# Substitutions in a nanobody against Phytoplasma translation initiation factor IF-1

Target, IF-1: MDKSNIKDARVVGVFPNATFQLELLDNKKVIFARISGKIKVNNIRILLGDRVQVDSTKRIVYRYIDKNIDKK

Starting nanobody, numbered sequentially along its chain: QVQLQESGGGLVQAGGSLRLSCAASGTTYIITSMGWYRQAPGKEREFVATIYLRGIISYADSVKGRFTISRDNAKNTVYLQMNSLKPEDTAVYYCAVLTLPPGDPDNPEEYWGQGTQVTVSS

Here is the predicted structure of the unmutated complex.
């Protein structure tokens, strides 16, 4: 599938079954997403307030650890 | 069916303050966010501020430091305190609410108020 449409988002909500409410940084729209297999097998925890990347299939594929990225 | 009642708009001089309120009723679903958008004549609707269920707050750059969003969870009510108002803040302000039906996270429901006019005179 086309993975080229990756968007930056902020985790604004955490829900059961590893479901996350994300606010997209470019347009402030809200989507609901789940973790990707890569996130799951690497035991990466996604917490409220985290910066993440989400793909076009509504899967979280990356978690930023540098707080300076969301500074503004 | 979610119903939204907005109040608090009006006419105010530049530099003044207004407080908008929006009460949500008619749902047992989780309200995952409550927020405000505005639309001036001849312009597209623009984001103003949102407060999420878990306490994250987001503001448009144009209102940071002047506007404060808050919510009263017991009343399902969101407020927008607008200070240091400018003529460019003149617009119809819409309350927006996002709900999440139980067991269906792929189909959030979005509801909009009818809008309240804010006019800031120079």
């Amino acid at each position: 599938m086309d993975k080229s449409n990756i968007k930056d988002a902020r985790v604004v909500g955490v829900f059961p079954n590893a479901t996350f409410q994300l606010e997209l940084l470019d347009n402030k729209k809200v989507i609901f997403a789940r973790i990707s297999g890569k996130i799951k097998v690497n035991n990466i925890r996604i917490l409220l307030g985290d910066r993440v990347q989400v793909d076009s299939t509504k899967r979280i594929v990356y978690r930023y650890i540098d707080k300076n990225i969301d500074k503004k | 069916q979610v119903q939204l009642q907005e109040s608090g708009g009006g006419l105010v001089q530049a530099g003044g303050s207004l407080r908008l309120s929006c009460a949500a009723s008619g749902t047992t679903y989780i309200i995952t966010s409550m927020g405000w958008y505005r639309q001036a004549p001849g312009k597209e609707r623009e984001f103003v501020a949102t407060i999420y269920l878990r306490g994250i707050i987001s503001y448009a750059d144009s209102v940071k430091g002047r506007f404060t969003i808050s919510r009263d969870n017991a009343k399902n009510t969101v407020y927008l305190q607008m200070n240091s108002l400018k003529p460019e803040d003149t617009a119809v302000y819409y309350c927006a609410v996002l709900t999440l039906p139980p067991g269906d996270p792929d189909n959030p429901e979005e509801y909009w108020g009818q809008g309240t006019q804010v006019t800031v005179s120079s």

All structures, and all gains, losses and ties in binding, were computed rather than measured.

## Step 1: T28I

The binder's T28, in CDR1, had no steady contact with the target. The T28I variant was predicted to keep its affinity. Isoleucine found no lasting partner either, so its added hydrophobic surface probably had nothing to bury against. The starting design remained the incumbent, the best design so far and the basis for the next step.

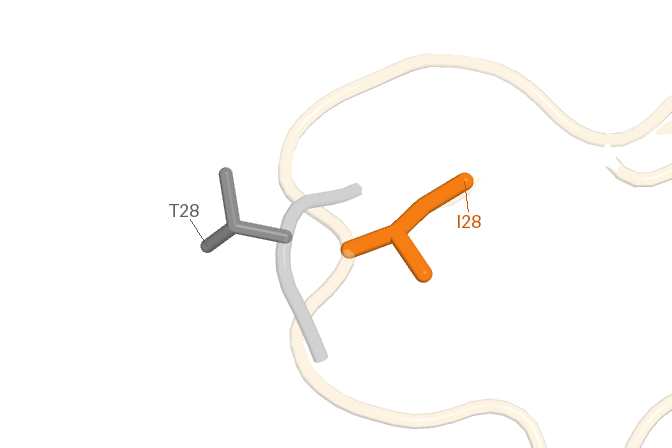
Close-up of T28I, with the old side chain gray and the new one orange; target residues, blue in these close-ups, are too distant to appear here. Throughout, dashed lines are the polar contacts of just the one model drawn; the text follows the consensus of the predictions, so the two can differ.

## Step 2: Y52Q/R54K

In CDR2, Y52 lay against target V12, Q21, E23 and V30 and hydrogen-bonded to E23, while R54 touched target L48. With Y52Q/R54K, the modelled binder held the target far less firmly. It had no reliable pose and was discarded. Losing the broad aromatic ring was a plausible cause, although the lysine may have contributed.

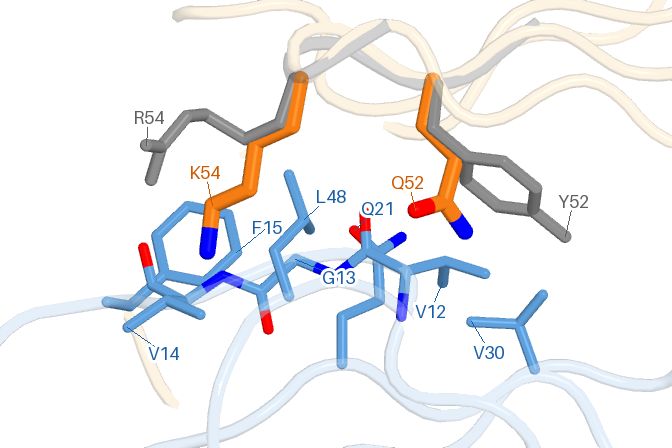
Y52Q/R54K laid onto the earlier design's pose, with target V12, G13, V14, F15, Q21, V30 and L48.

## Step 3: P108A

P108, in CDR3, rested on target F32. The computed call for P108A was that binding stayed flat. Alanine still reached F32, suggesting that a small nonpolar group sufficed and the proline ring was dispensable. The incumbent stayed.

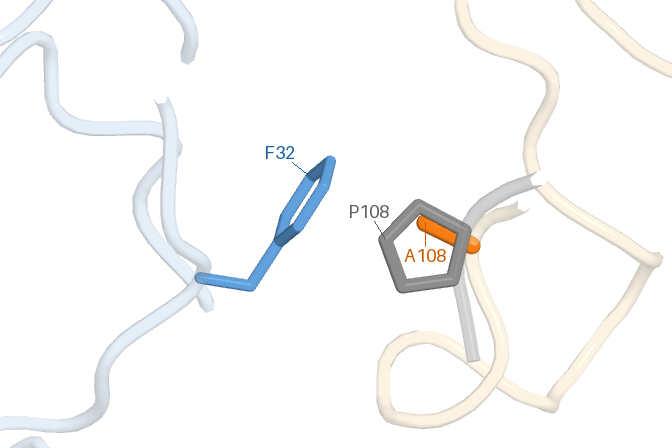
P108A beside target F32.

## Step 4: Y52F/P105Y

This pair removed the Y52 hydroxyl, which bonded to target E23, and enlarged CDR3's P105, which only grazed target T19, F32 and R34. With both included, the binder was expected to track the incumbent closely. F52 kept target V12, Q21 and V30 but lost E23, and Y105 settled against target F15, P16 and T19. The changes may each have mattered little or may have cancelled out; neither was kept.

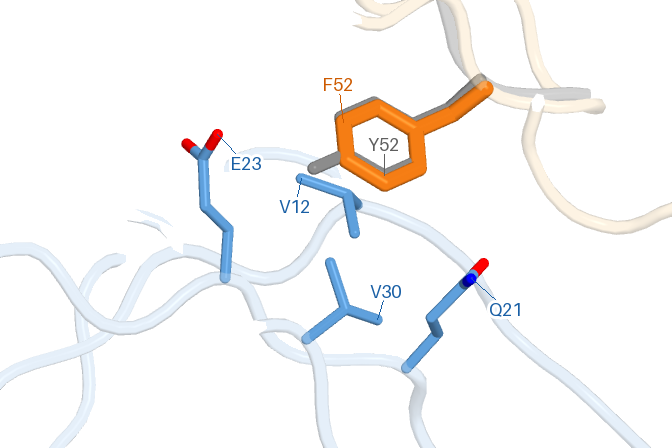
Y52F with target V12, Q21, E23 and V30.

## Step 5: S58N

The binder's S58, in CDR2, formed a hydrogen bond with target E23. In the presence of S58N, predicted binding appeared diminished. No dependable pose emerged, and serine was retained. Asparagine can also donate hydrogen bonds, but its longer side chain may have put the donor in the wrong place.

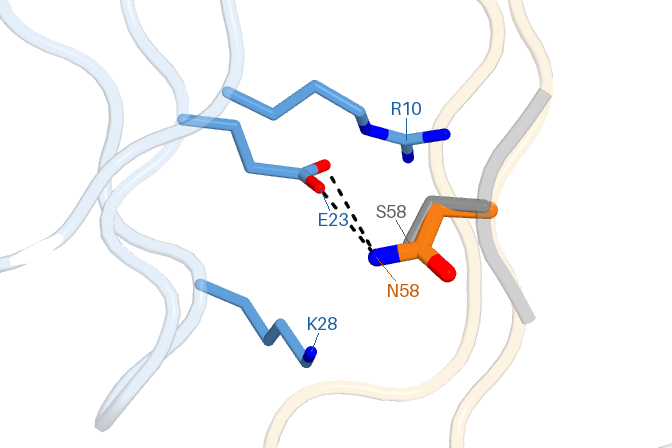
S58N near target R10, E23 and K28.

## Step 6: S58H

Histidine next replaced the same serine, the partner of target E23. The S58H variant was predicted to lose much of its affinity. It could not be placed with confidence and was dropped. A rigid ring was probably hard to accommodate where a short hydroxyl had fitted, even though that ring was polar.

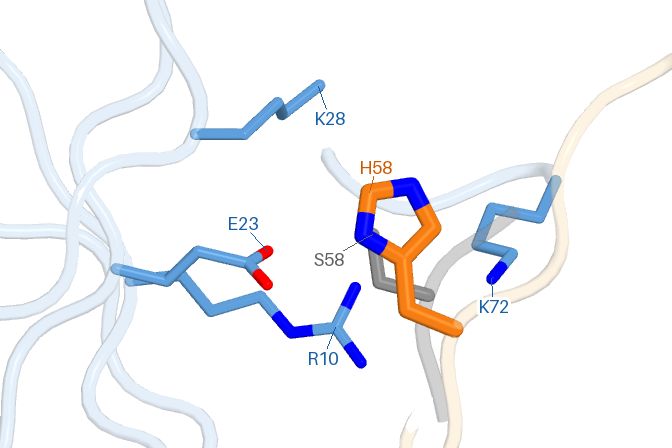
S58H near target R10, E23, K28 and K72.

## Step 7: S58L

Leucine offered a hydrocarbon in place of the S58 hydroxyl that bonded to target E23. With S58L, the modelled binder held the target much less firmly. Its pose was again uncertain, and the incumbent stood. Leucine cannot hydrogen-bond through its side chain, but since the polar replacements also lost ground, size was the likelier shared problem.

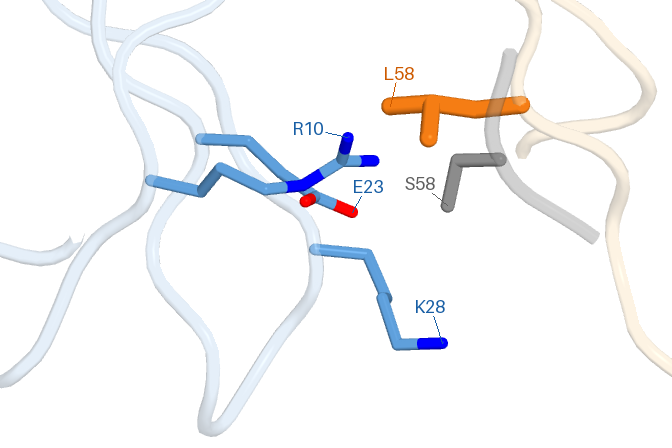
S58L near target R10, E23 and K28.

## Step 8: S33M/I57D

S33 in CDR1 brushed target Q21, and I57 in CDR2 brushed target R10. The computed call for S33M/I57D was that binding went down. Without a trustworthy pose, the contacts could not explain the loss. Methionine may have crowded its neighbors, or aspartate may have unsettled CDR2, and both were discarded.

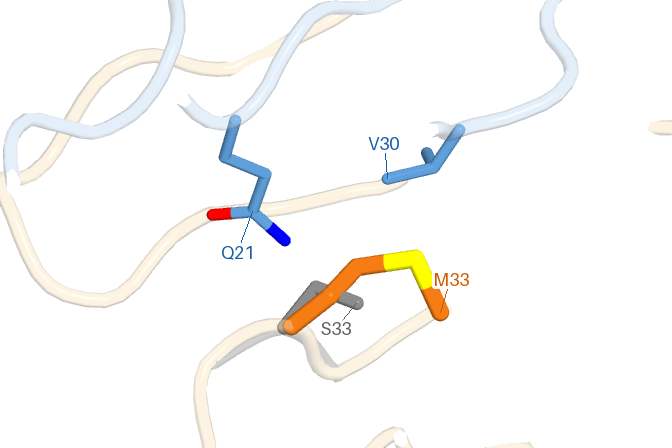
S33M near target Q21 and V30.

## Step 9: Y52F/P108A

These substitutions trimmed Y52, bonded to target E23, and P108, which lay on target F32. As long as both were included, the binder was expected to run level with the incumbent. F52 held on to target V12, Q21 and V30, and A108 to F32. Since P108A alone had been neutral, the tyrosine's bond to E23 seemed to add little. The incumbent was unchanged.

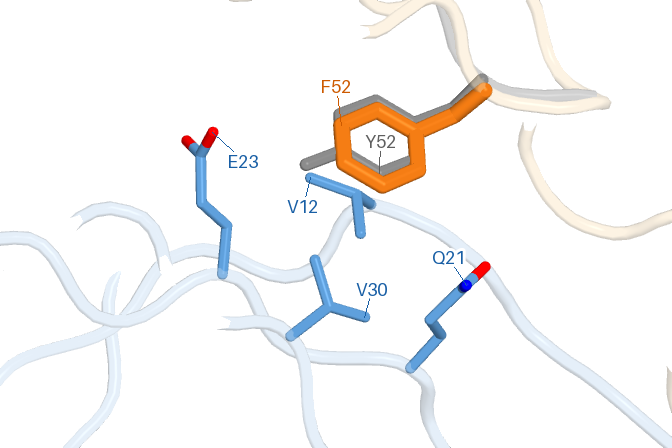
Y52F among target V12, Q21, E23 and V30.

## Step 10: L98I

L98, in CDR3, packed against target V30. In the presence of L98I, predicted binding appeared enhanced. Isoleucine kept V30 and also reached target F32. The two side chains are equal in size, but isoleucine branches closer to the backbone, a shape that apparently fitted this hydrophobic patch more snugly. This variant became the incumbent.

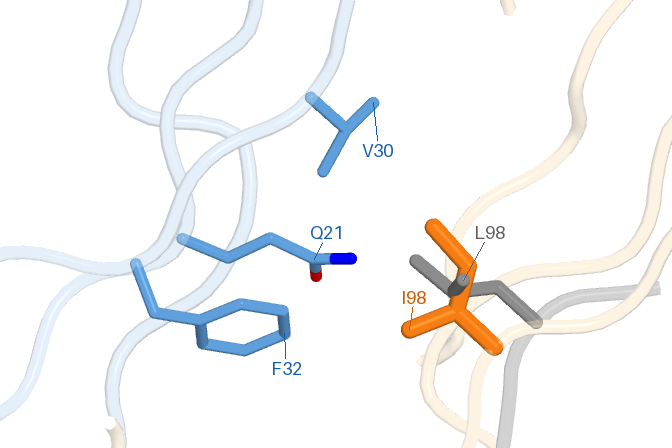
L98I with target Q21, V30 and F32.

## Step 11: I56L

I56, in CDR2, touched target V12 and L48. The I56L variant was predicted to retain the incumbent's affinity. Leucine met the same two residues, and the backbone of binder I57 gained a hydrogen bond to target R10 without evident benefit. This site seemed to accept either branching pattern, and I56 stayed.

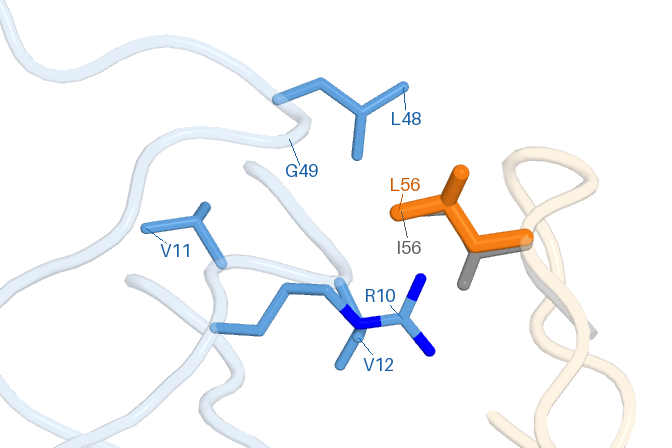
I56L with target R10, V11, V12, L48 and G49.

## Step 12: T32I/Y59L

The binder's T32, in CDR1, packed against target F15 and F32 and hydrogen-bonded to target Q21; Y59, in CDR2, barely reached target K28. With T32I/Y59L, the modelled binder held the target far more weakly. It gave no convincing pose and was set aside. Isoleucine removed the bonding hydroxyl and added bulk, a plausible cause, but Y59L could not be ruled out.

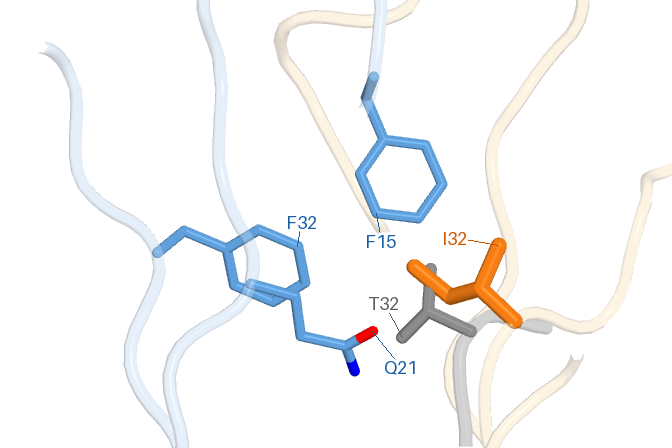
T32I near target F15, Q21 and F32.

## Step 13: L53S/P108A

L53, in CDR2, made only glancing contact with target F15, while P108 sat on target F32. The computed call for L53S/P108A was that binding went up. S53 still only grazed F15 and A108 kept F32, but the neighboring binder residue R54 gained packing against target G13 and F15. A smaller residue at 53 may have let the loop settle closer. P108A had been neutral on an earlier design, which hinted at L53S, though serine was never tested alone. Both passed into the new incumbent.

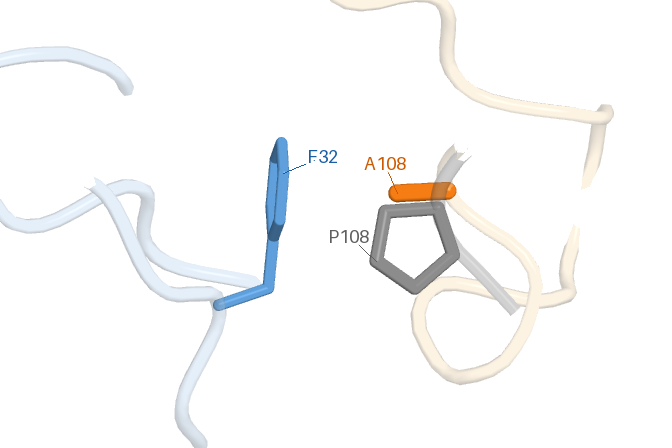
P108A next to target F32.

## Step 14: S58W/P105T

S58 still bonded to target E23, and P105 now rested against target T19 and R34. With S58W/P105T included, the binder was expected to fall far short of the incumbent. No clear pose was found, and the pair was rejected. Tryptophan fitted the pattern of larger residues faring poorly at 58, although losing the proline might also have loosened CDR3.

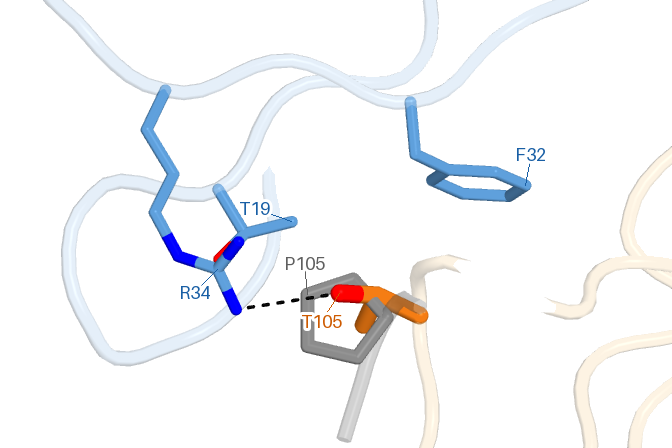
P105T near target T19, F32 and R34.

## Step 15: S53R

The binder's S53 lay just within reach of target F15. In the presence of S53R, predicted binding appeared reduced. Arginine made no steady target contact, and the adjacent R54 lost both its packing on target G13 and F15 and a hydrogen bond to the backbone of target V14. This supported the idea that a small residue at 53 helped its neighbor approach the target. Serine was kept.

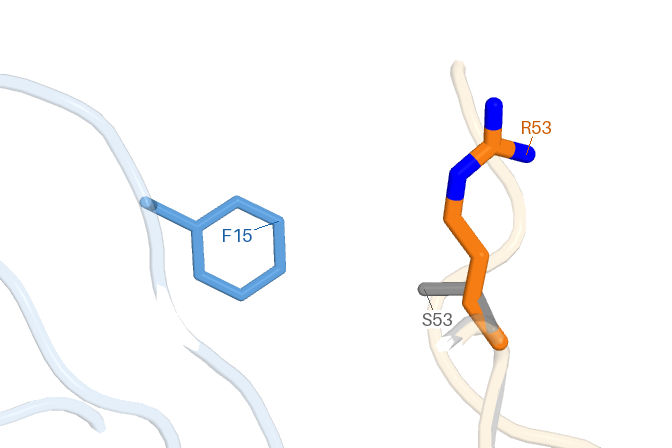
S53R near target F15.

## Step 16: R54S/E109K

R54 lay along target G13, F15 and L48 and bonded to the backbone of target V14, whereas E109, in CDR3, had no lasting target contact. The R54S/E109K variant was predicted to gain affinity. S54 kept L48 and hydrogen-bonded to the backbone of target V12; K109 stayed clear of the target. A short serine may have formed its bond at less cost than a long, flexible arginine, but the charge reversal at 109 could also have mattered. The two entered the incumbent together.

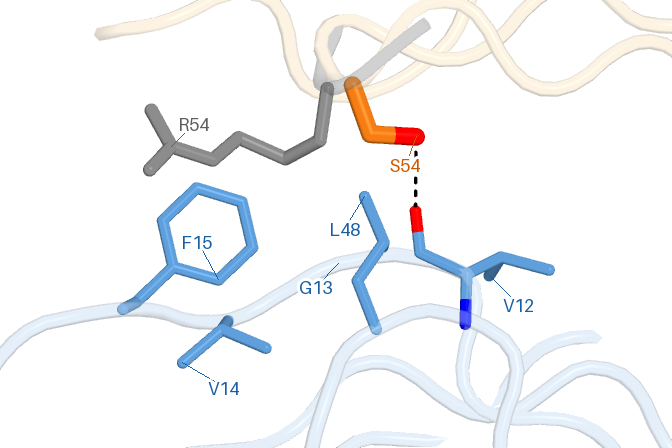
R54S with target V12, G13, V14, F15 and L48.

## Step 17: T28I/Y52F

Binder T28 still lacked a steady partner, and Y52 still covered target V12, Q21, E23 and V30, bonding to E23. With T28I/Y52F, the modelled binder held the target about as firmly. I28 gained no stable contact, and F52 gave up only E23, again suggesting that the ring mattered more than the hydroxyl. Neither was adopted.

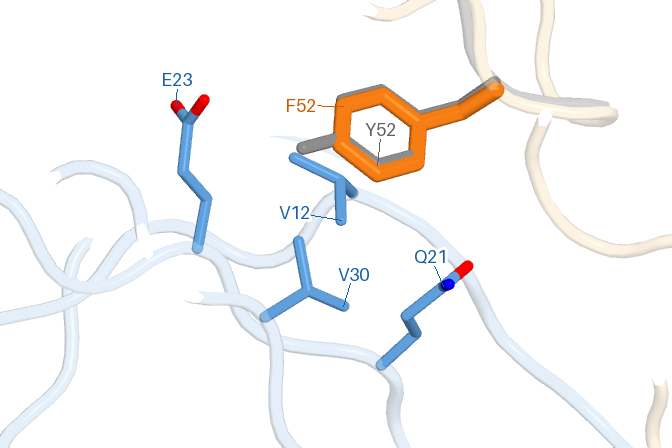
Y52F against target V12, Q21, E23 and V30.

## Step 18: T32V/L100H

Binder T32 and CDR3's L100 both pressed on target F15 and F32, with T32 also bonding to target Q21. The computed call for T32V/L100H was that binding went sharply down. V32 touched F15 and Q21 but lost the hydrogen bond and target F32. H100 still met both phenylalanines, while binder I98 lost its contact with F32. The missing hydroxyl, a more polar residue on the aromatic patch, or both could have been responsible. The incumbent stood.

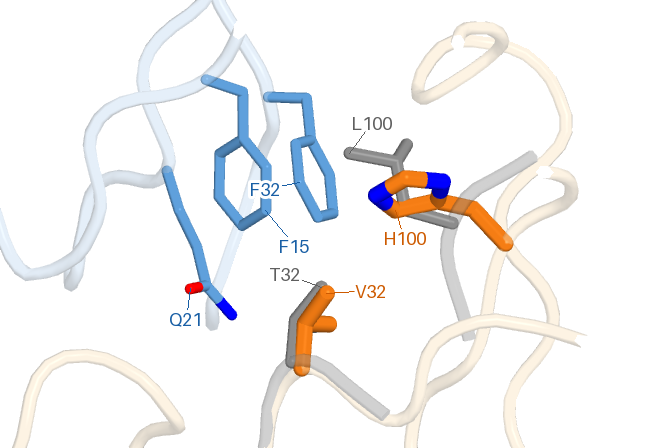
T32V/L100H with target F15, Q21 and F32.

## The resulting design

The best design came from step 16 and carried L53S/R54S/L98I/P108A/E109K. It was predicted to bind far better than the starting nanobody, with moderate confidence in the modelled interface.

Final sequence: QVQLQESGGGLVQAGGSLRLSCAASGTTYIITSMGWYRQAPGKEREFVATIYSSGIISYADSVKGRFTISRDNAKNTVYLQMNSLKPEDTAVYYCAVITLPPGDPDNAKEYWGQGTQVTVSS

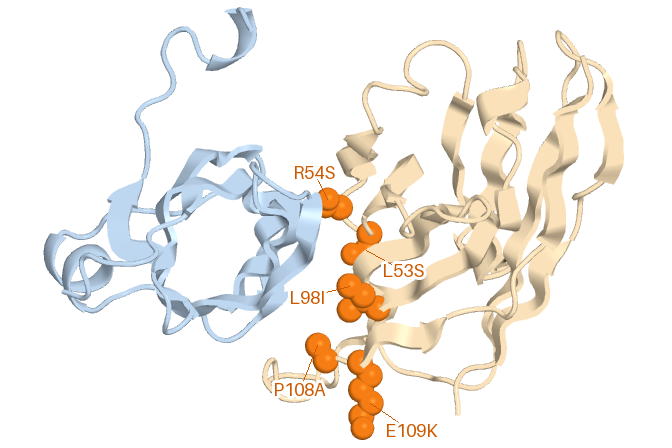
The final complex, with the target pale blue, the binder pale orange and the side chains that differ from the start shown as orange spheres.

## What this target wants from a binder

The predictions favored nonpolar cover for target F15, V30 and F32. Binder I98 and L100 supplied it, with isoleucine preferred over leucine at 98 and either alanine or proline serving at 108. T32 joined this patch while bonding to target Q21. Both variants that replaced it did much worse, though each carried a second substitution. At the edges, binder P105 lay on target T19, F32 and R34, and framework F47 on target K28.

In CDR2, the predictions favored an aromatic ring at 52 over target V12, Q21 and V30, with its hydroxyl apparently optional, and isoleucine or leucine at 56 against target V12 and L48. Serine was favored at 58 for its bond to target E23. It was also present at 53 and 54 in the best design, where S54 bonded to the target backbone, although each of those serines arrived as half of a pair.

The clearest things to avoid were larger residues at 58 and arginine at 53, while losing the ring at 52 or putting histidine at 100 looked risky. Added hydrophobicity at binder position 28, away from the target, brought no predicted benefit. Overall, the predictions favored well-fitted hydrophobic side chains supported by short hydrogen-bonding ones.